Designing a minibinder for an OmpR/PhoB-type domain-containing protein

The target is an OmpR/PhoB-type domain-containing protein from Alphaproteobacteria.

Target sequence: MTTQNVLLKIDNPVLHRLIEEQLSMVKTITLDASLPPHLMIVQQGSVIPDHLNTIPVLEIPKGAVRLGEMIDKIGYLLSGRESHIEDENENIDLGEFTLFPSENILTHIESGDDIRLTDKERLLLRFLFEARETGIPRKDLLKAVWGYADDAETHTLETHIYRLRQKLEIYNAQNLIKVFEGVYKIDLKKH

Starting binder sequence: MEDFKRVPLEAYSEEFKELFKEYFPEYDDPEDLYSYANIYEKDGEVFAILRDSDGDRFLLFLDE

All structures and binding effects described here were computed, not measured.

Design 1. D28E/F47Y/F61Q replaced binder Asp28, which had no steady contact; Phe47, which lay against target Val14 and Leu18; and Phe61, which touched target Leu15 and shared a backbone hydrogen bond with target Gly63. The mutations had a neutral influence on predicted binding, so the starting binder remained the parent sequence. Tyr47 added contacts with target Asn12 and Leu15, and Gln61 kept the backbone bond, but binder Leu59 lost some packing, perhaps offsetting the gains.

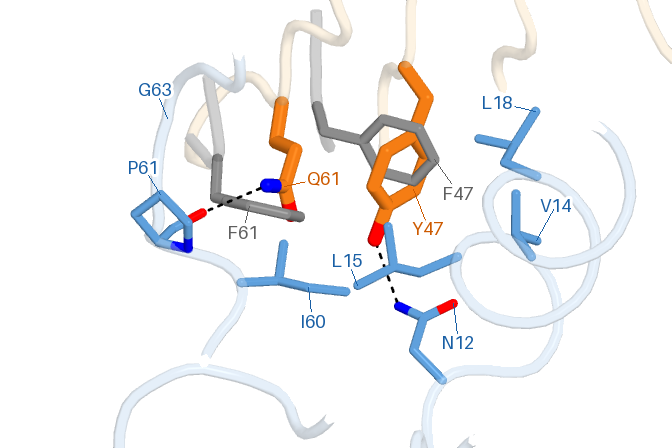
F61Q and F47Y near target Asn12, Val14, Leu15, Leu18 and Gly63, with old side chains gray, new ones orange and target residues blue. These views use one predicted model apiece and draw its polar contacts as dashes; a bond that most other predictions lack is treated as absent in the text.

Design 2. P25H/F47M/D56E altered Phe47 along with Pro25, which grazed target Arg116, and Asp56, which touched target Lys120 near the like-charged Asp119. After these mutations, predicted affinity was much lower. No reliable binding arrangement emerged, leaving the cause unresolved.

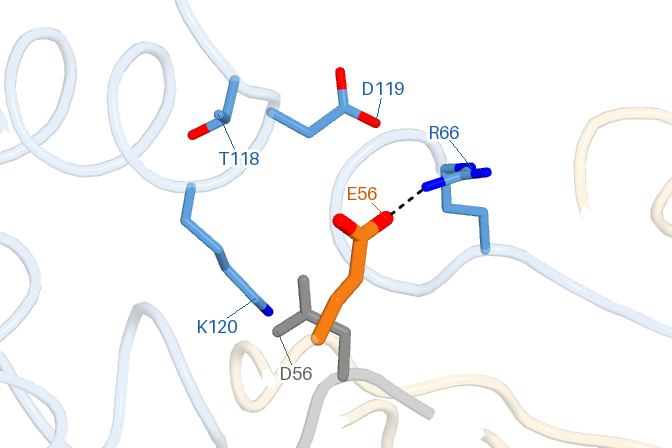
D56E beside target Thr118, Asp119 and Lys120.

Design 3. F61P alone removed the binder ring that touched target Leu15. Predicted binding resembled that of the parent sequence. Proline, lacking an amide hydrogen, lost the bond to target Gly63 but still touched that residue. Binder Phe47 and Leu59 now reached Leu15, possibly compensating.

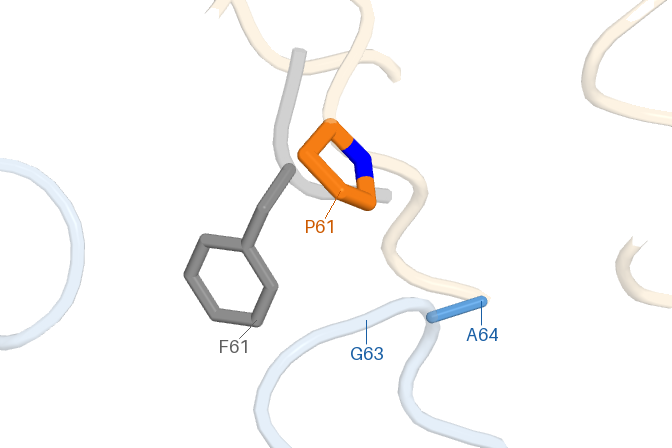
F61P beside target Gly63 and Ala64.

Design 4. F24Q/E26D changed binder Phe24, which rested on target Ala64 and Arg66, and Glu26, which formed a salt bridge with Arg66 and touched target Arg116. The pair strongly disfavored predicted binding. The complex could not be modelled confidently; losing the ring, shortening the acid, or both may have been responsible.

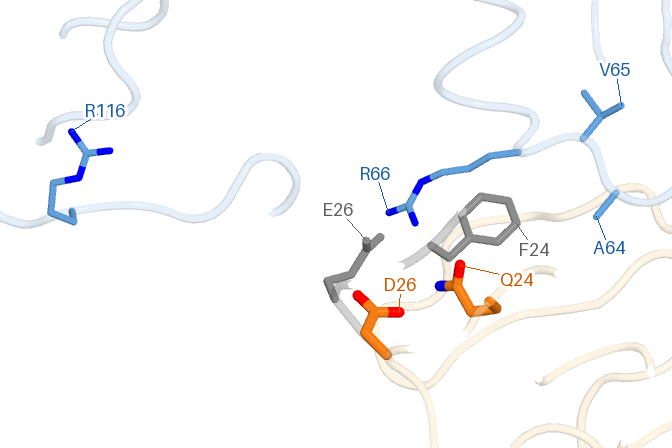
E26D and F24Q near target Ala64, Arg66 and Arg116.

Design 5. F24V/F47D replaced the binder rings lying on target Ala64 and Arg66 and on target Val14 and Leu18. Afterward, computed affinity was far lower, and the binder's placement was uncertain. Valine may have been too small, and a charged aspartate would probably suit the nonpolar patch poorly.

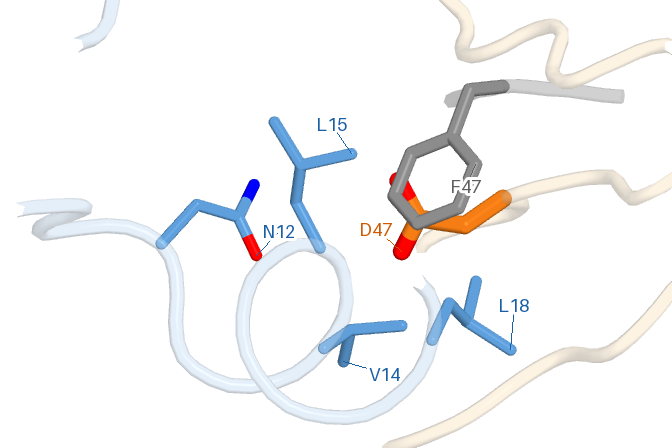
F47D among target Asn12, Val14, Leu15 and Leu18.

Design 6. F24L/D28P exchanged the ring on target Ala64 and Arg66 for leucine, and the noncontacting Asp28 for proline. Predicted binding trailed that of the parent sequence. The binder shifted, Leu24 only brushed Arg66, and binder Glu26 lost its salt bridge. The ring may have supported that loop, although proline could also have reshaped it.

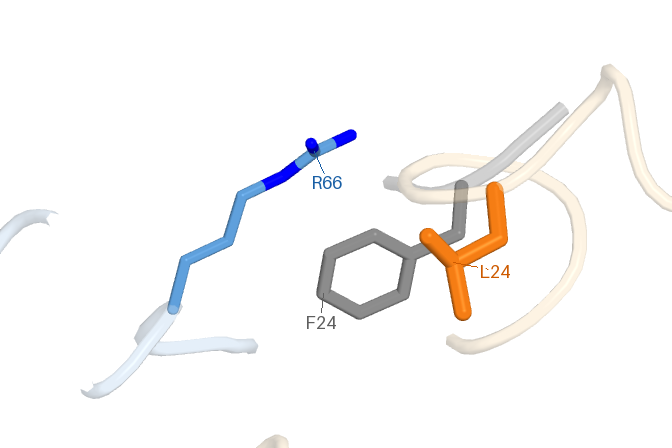
F24L beside target Arg66.

Design 7. F4E put an acid in place of binder Phe4, which touched target Val14. Its influence on predicted binding was neutral. Glu4 paired with target Arg17 while binder Asp3 lost its own bridge to that arginine, apparently trading one ion pair for another.

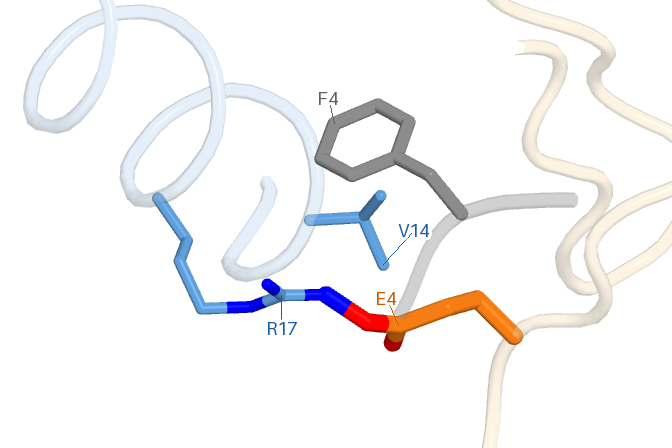
F4E near target Val14 and Arg17.

Design 8. F24L/F47V/F61P removed three binder rings, which had contacted target Ala64 and Arg66, Val14 and Leu18, and Leu15, respectively. After the mutations, predicted affinity was lower, with no dependable model of the complex. F61P had been tolerated alone, which cast suspicion on the other two or on the combination.

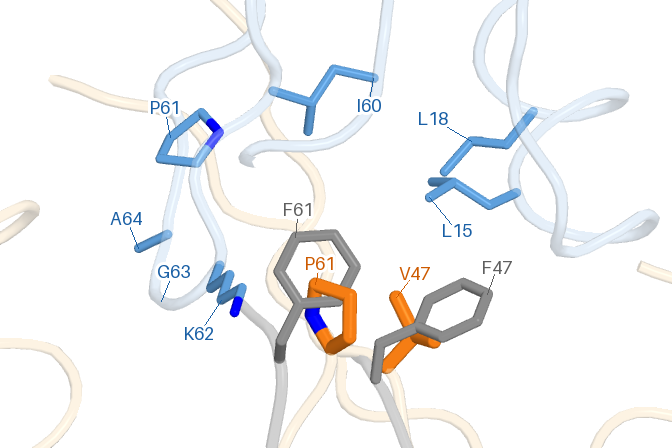
F61P and F47V near target Leu15, Leu18 and Gly63, with the variant overlaid on the parent complex.

Design 9. F4D/S13E/F47Y changed Phe4, on target Val14; the noncontacting Ser13; and Phe47, on target Val14 and Leu18. Predicted binding surpassed that of the parent sequence, and this variant became the new parent. Asp4 took over the salt bridge to target Arg17, Tyr47 kept both contacts, and Glu13 made no steady ones. Similar changes at positions 4 and 47 had appeared in neutral designs, so the source of the gain was unclear.

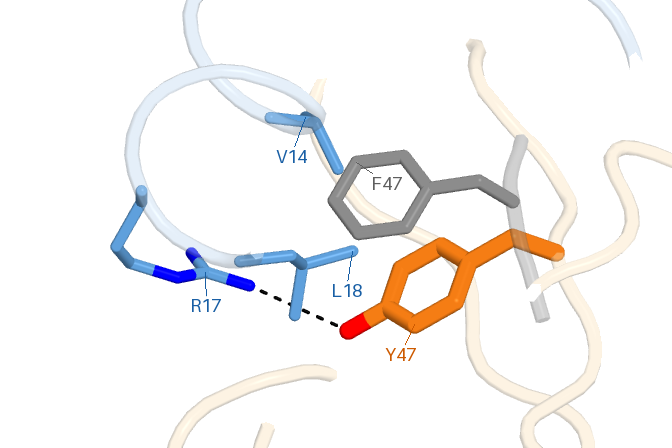
F47Y near target Val14, Arg17 and Leu18.

Design 10. R57K/F58Y/F61Y altered the binder's third strand, where Arg57 shared a backbone hydrogen bond with target Leu67, Phe58 lay on target Arg66, and Phe61 touched target Val14, Leu15 and Gly63. The mutations strongly disfavored predicted binding. Most of these contacts survived, but the binder shifted, Tyr61 missed Val14, and binder Asp54 left target Trp146. These changes did not clearly explain so large a loss.

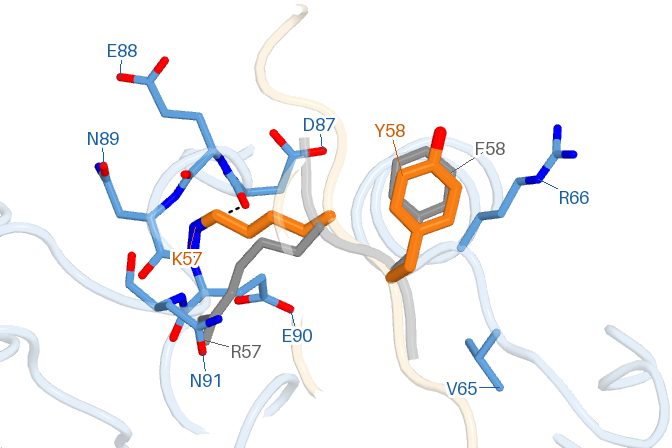
R57K and F58Y near target Val65, Arg66 and Asp87 through Asn91.

Design 11. F24P/E45D replaced Phe24, on target Ala64 and Arg66, and Glu45, which hydrogen-bonded to target Asn12 and touched Val14. Predicted affinity was then much lower, and no trustworthy arrangement was found. Every design lacking Phe24 had fared worse, suggesting that the ring mattered, although it was never changed alone.

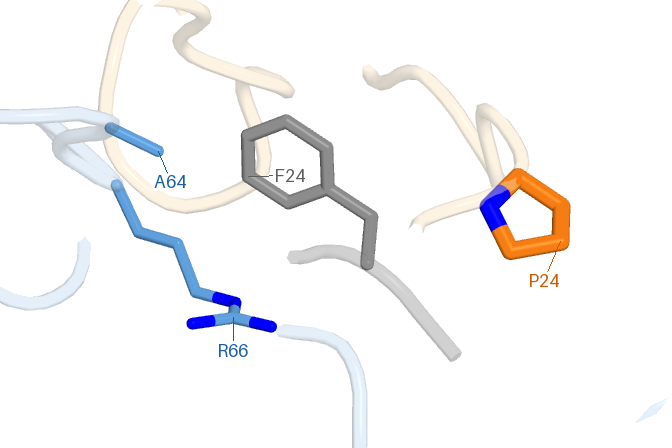
F24P beside target Ala64 and Arg66, with the variant overlaid on the parent complex.

Design 12. Y47V/D56N changed Tyr47, on target Val14 and Leu18, and Asp56, which scarcely reached target Lys120. Modelled binding exceeded that of the parent sequence, and both mutations were carried forward. The binder shifted, with Val47 touching target Val14, Leu15 and Leu18, while Asn56 touched target Thr118 and Asp119 and hydrogen-bonded to the latter's backbone. Removing a negative charge near Asp119 may have helped, and the nonpolar patch evidently did not require a ring.

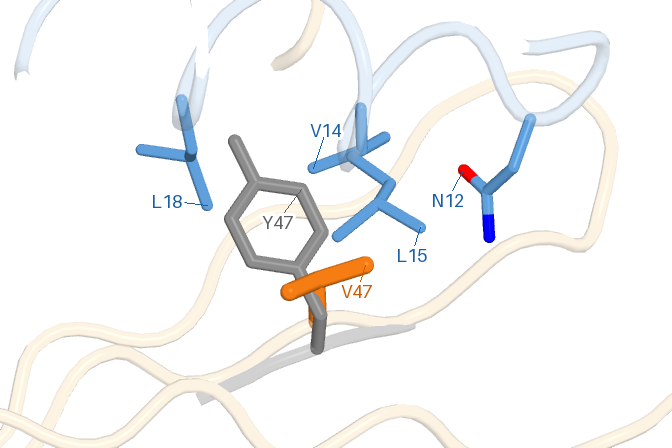
Y47V among target Asn12, Val14, Leu15 and Leu18.

Design 13. E45Y replaced the binder glutamate that hydrogen-bonded to target Asn12. The mutation favored predicted binding and joined the parent sequence. Tyr45 gave up that bond but lay against target Asn12 and Pro13, while binder Tyr23 and Leu59 regained contacts with target Arg66 and Val65, respectively. Aromatic rings often pack well against proline, which may explain the gain.

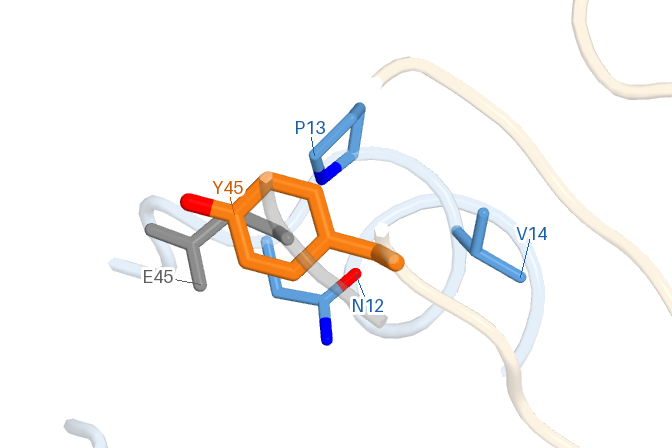
E45Y beside target Asn12, Pro13 and Val14.

Design 14. M1N/D4V/Y34F changed binder Met1 and Tyr34, neither in steady contact, and Asp4, which paired with target Arg17. After these mutations, expected affinity was far lower. Val4 touched target Val14 and Arg17 but could form no salt bridge, and binder Leu59 lost target Leu18 and Ile19. Either loss may have contributed, but no single mutation could be blamed.

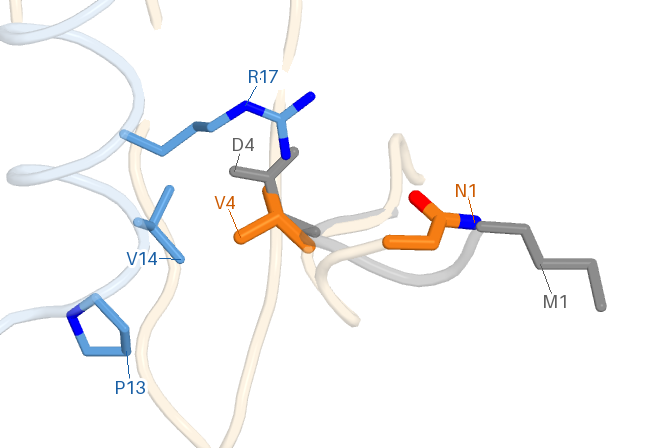
D4V and M1N near target Pro13, Val14 and Arg17.

Design 15. M1N alone replaced the binder's noncontacting first residue. Predicted binding fell far behind that of the parent sequence. Asn1 touched target Arg17, while binder Tyr23 and Glu26 lost their bonds to target Arg66. How a terminal change produced these losses was not evident.

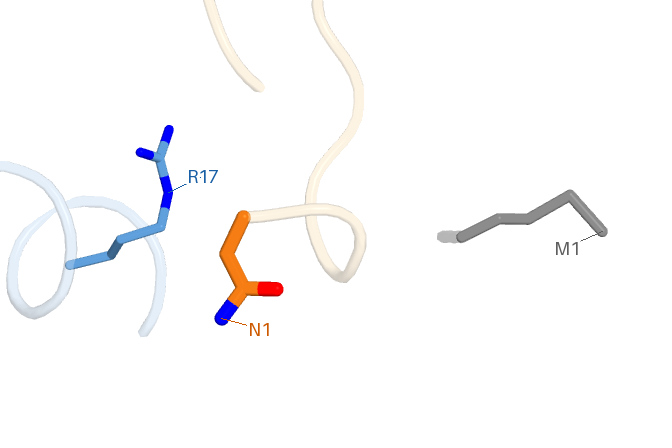
M1N beside target Arg17.

Design 16. M1N/E14P/F61P changed the noncontacting binder residues Met1 and Glu14, together with Phe61, which now touched target Leu15 and Lys62 through Val65. The combination was neutral for predicted binding, and the parent sequence was retained. Pro61 touched only target Gly63, but binder Val47 and Leu59 reached Leu15, perhaps compensating again. Asn1 made no steady contact, so the penalty of M1N apparently depended on context.

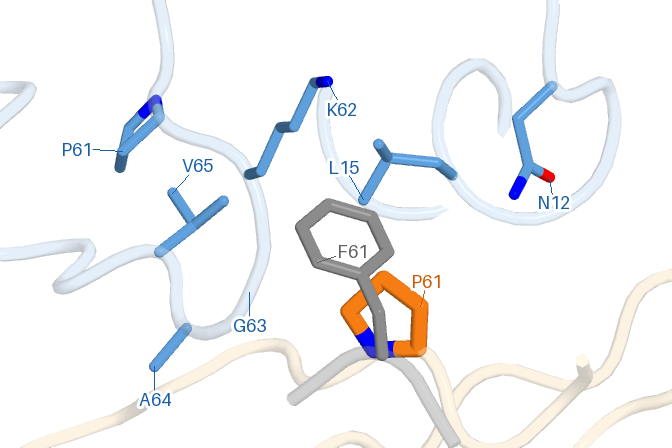
F61P near target Leu15 and Pro61 through Val65.

Design 17. Y23N replaced binder Tyr23, which lay on target Gly63 and Ala64 and hydrogen-bonded through its backbone to target Arg66. After the mutation, predicted affinity was much lower. Asn23 kept only the Ala64 contact, suggesting that the large ring both covered this surface and positioned the backbone.

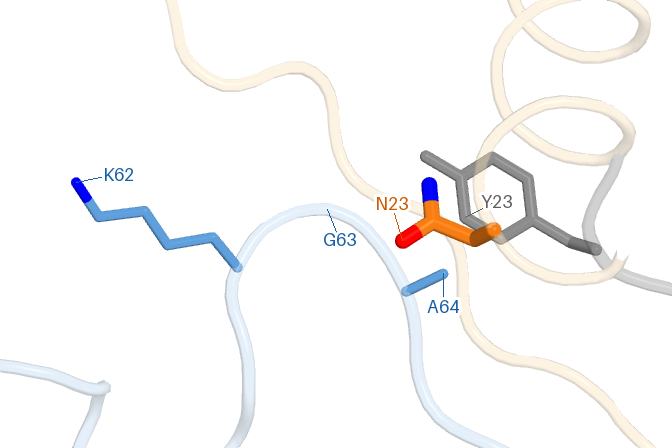
Y23N beside target Lys62, Gly63 and Ala64.

Design 13 was the best overall, carrying F4D/S13E/E45Y/F47V/D56N relative to the start. Its predicted binding was far better than that of the starting binder, and its interface was modelled with confidence.

Final binder sequence: MEDDKRVPLEAYEEEFKELFKEYFPEYDDPEDLYSYANIYEKDGYVVAILRDSDGNRFLLFLDE

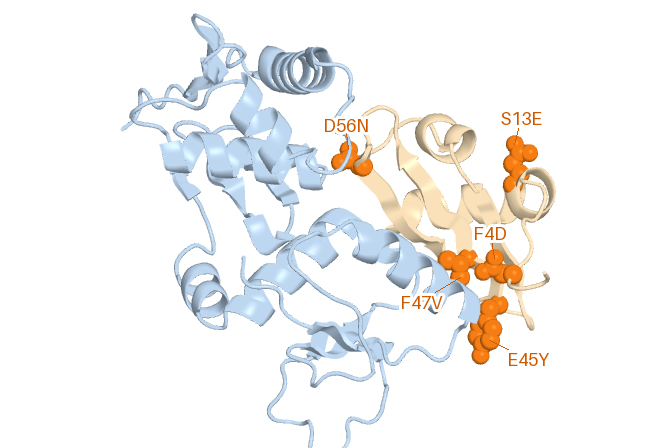
The final complex, with the target pale blue, the binder pale orange and side chains that differ from the start as orange spheres.

The predictions favored a binder that paired its third strand with the target backbone, using Arg57, Leu59 and Phe61 opposite target Leu67, Val65 and Gly63. Position 61 tolerated glutamine or proline, but a set of conservative substitutions along this strand fared badly. Hydrophobic side chains at binder positions 47 and 59 suited the patch formed by target Val14, Leu15, Leu18 and Ile19, and tyrosine at 45 suited target Asn12 and Pro13.

The preferred design also kept aromatic residues at binder positions 23 and 24, acids at 4, 26 and 54 facing target Arg17, Arg66 and Arg163, and a neutral asparagine at 56 near target Asp119. The predictions argued most directly against shrinking Tyr23 to asparagine. With less certainty, because other mutations accompanied them, they also disfavored replacing Phe24, shortening Glu26 and placing a charge at position 47.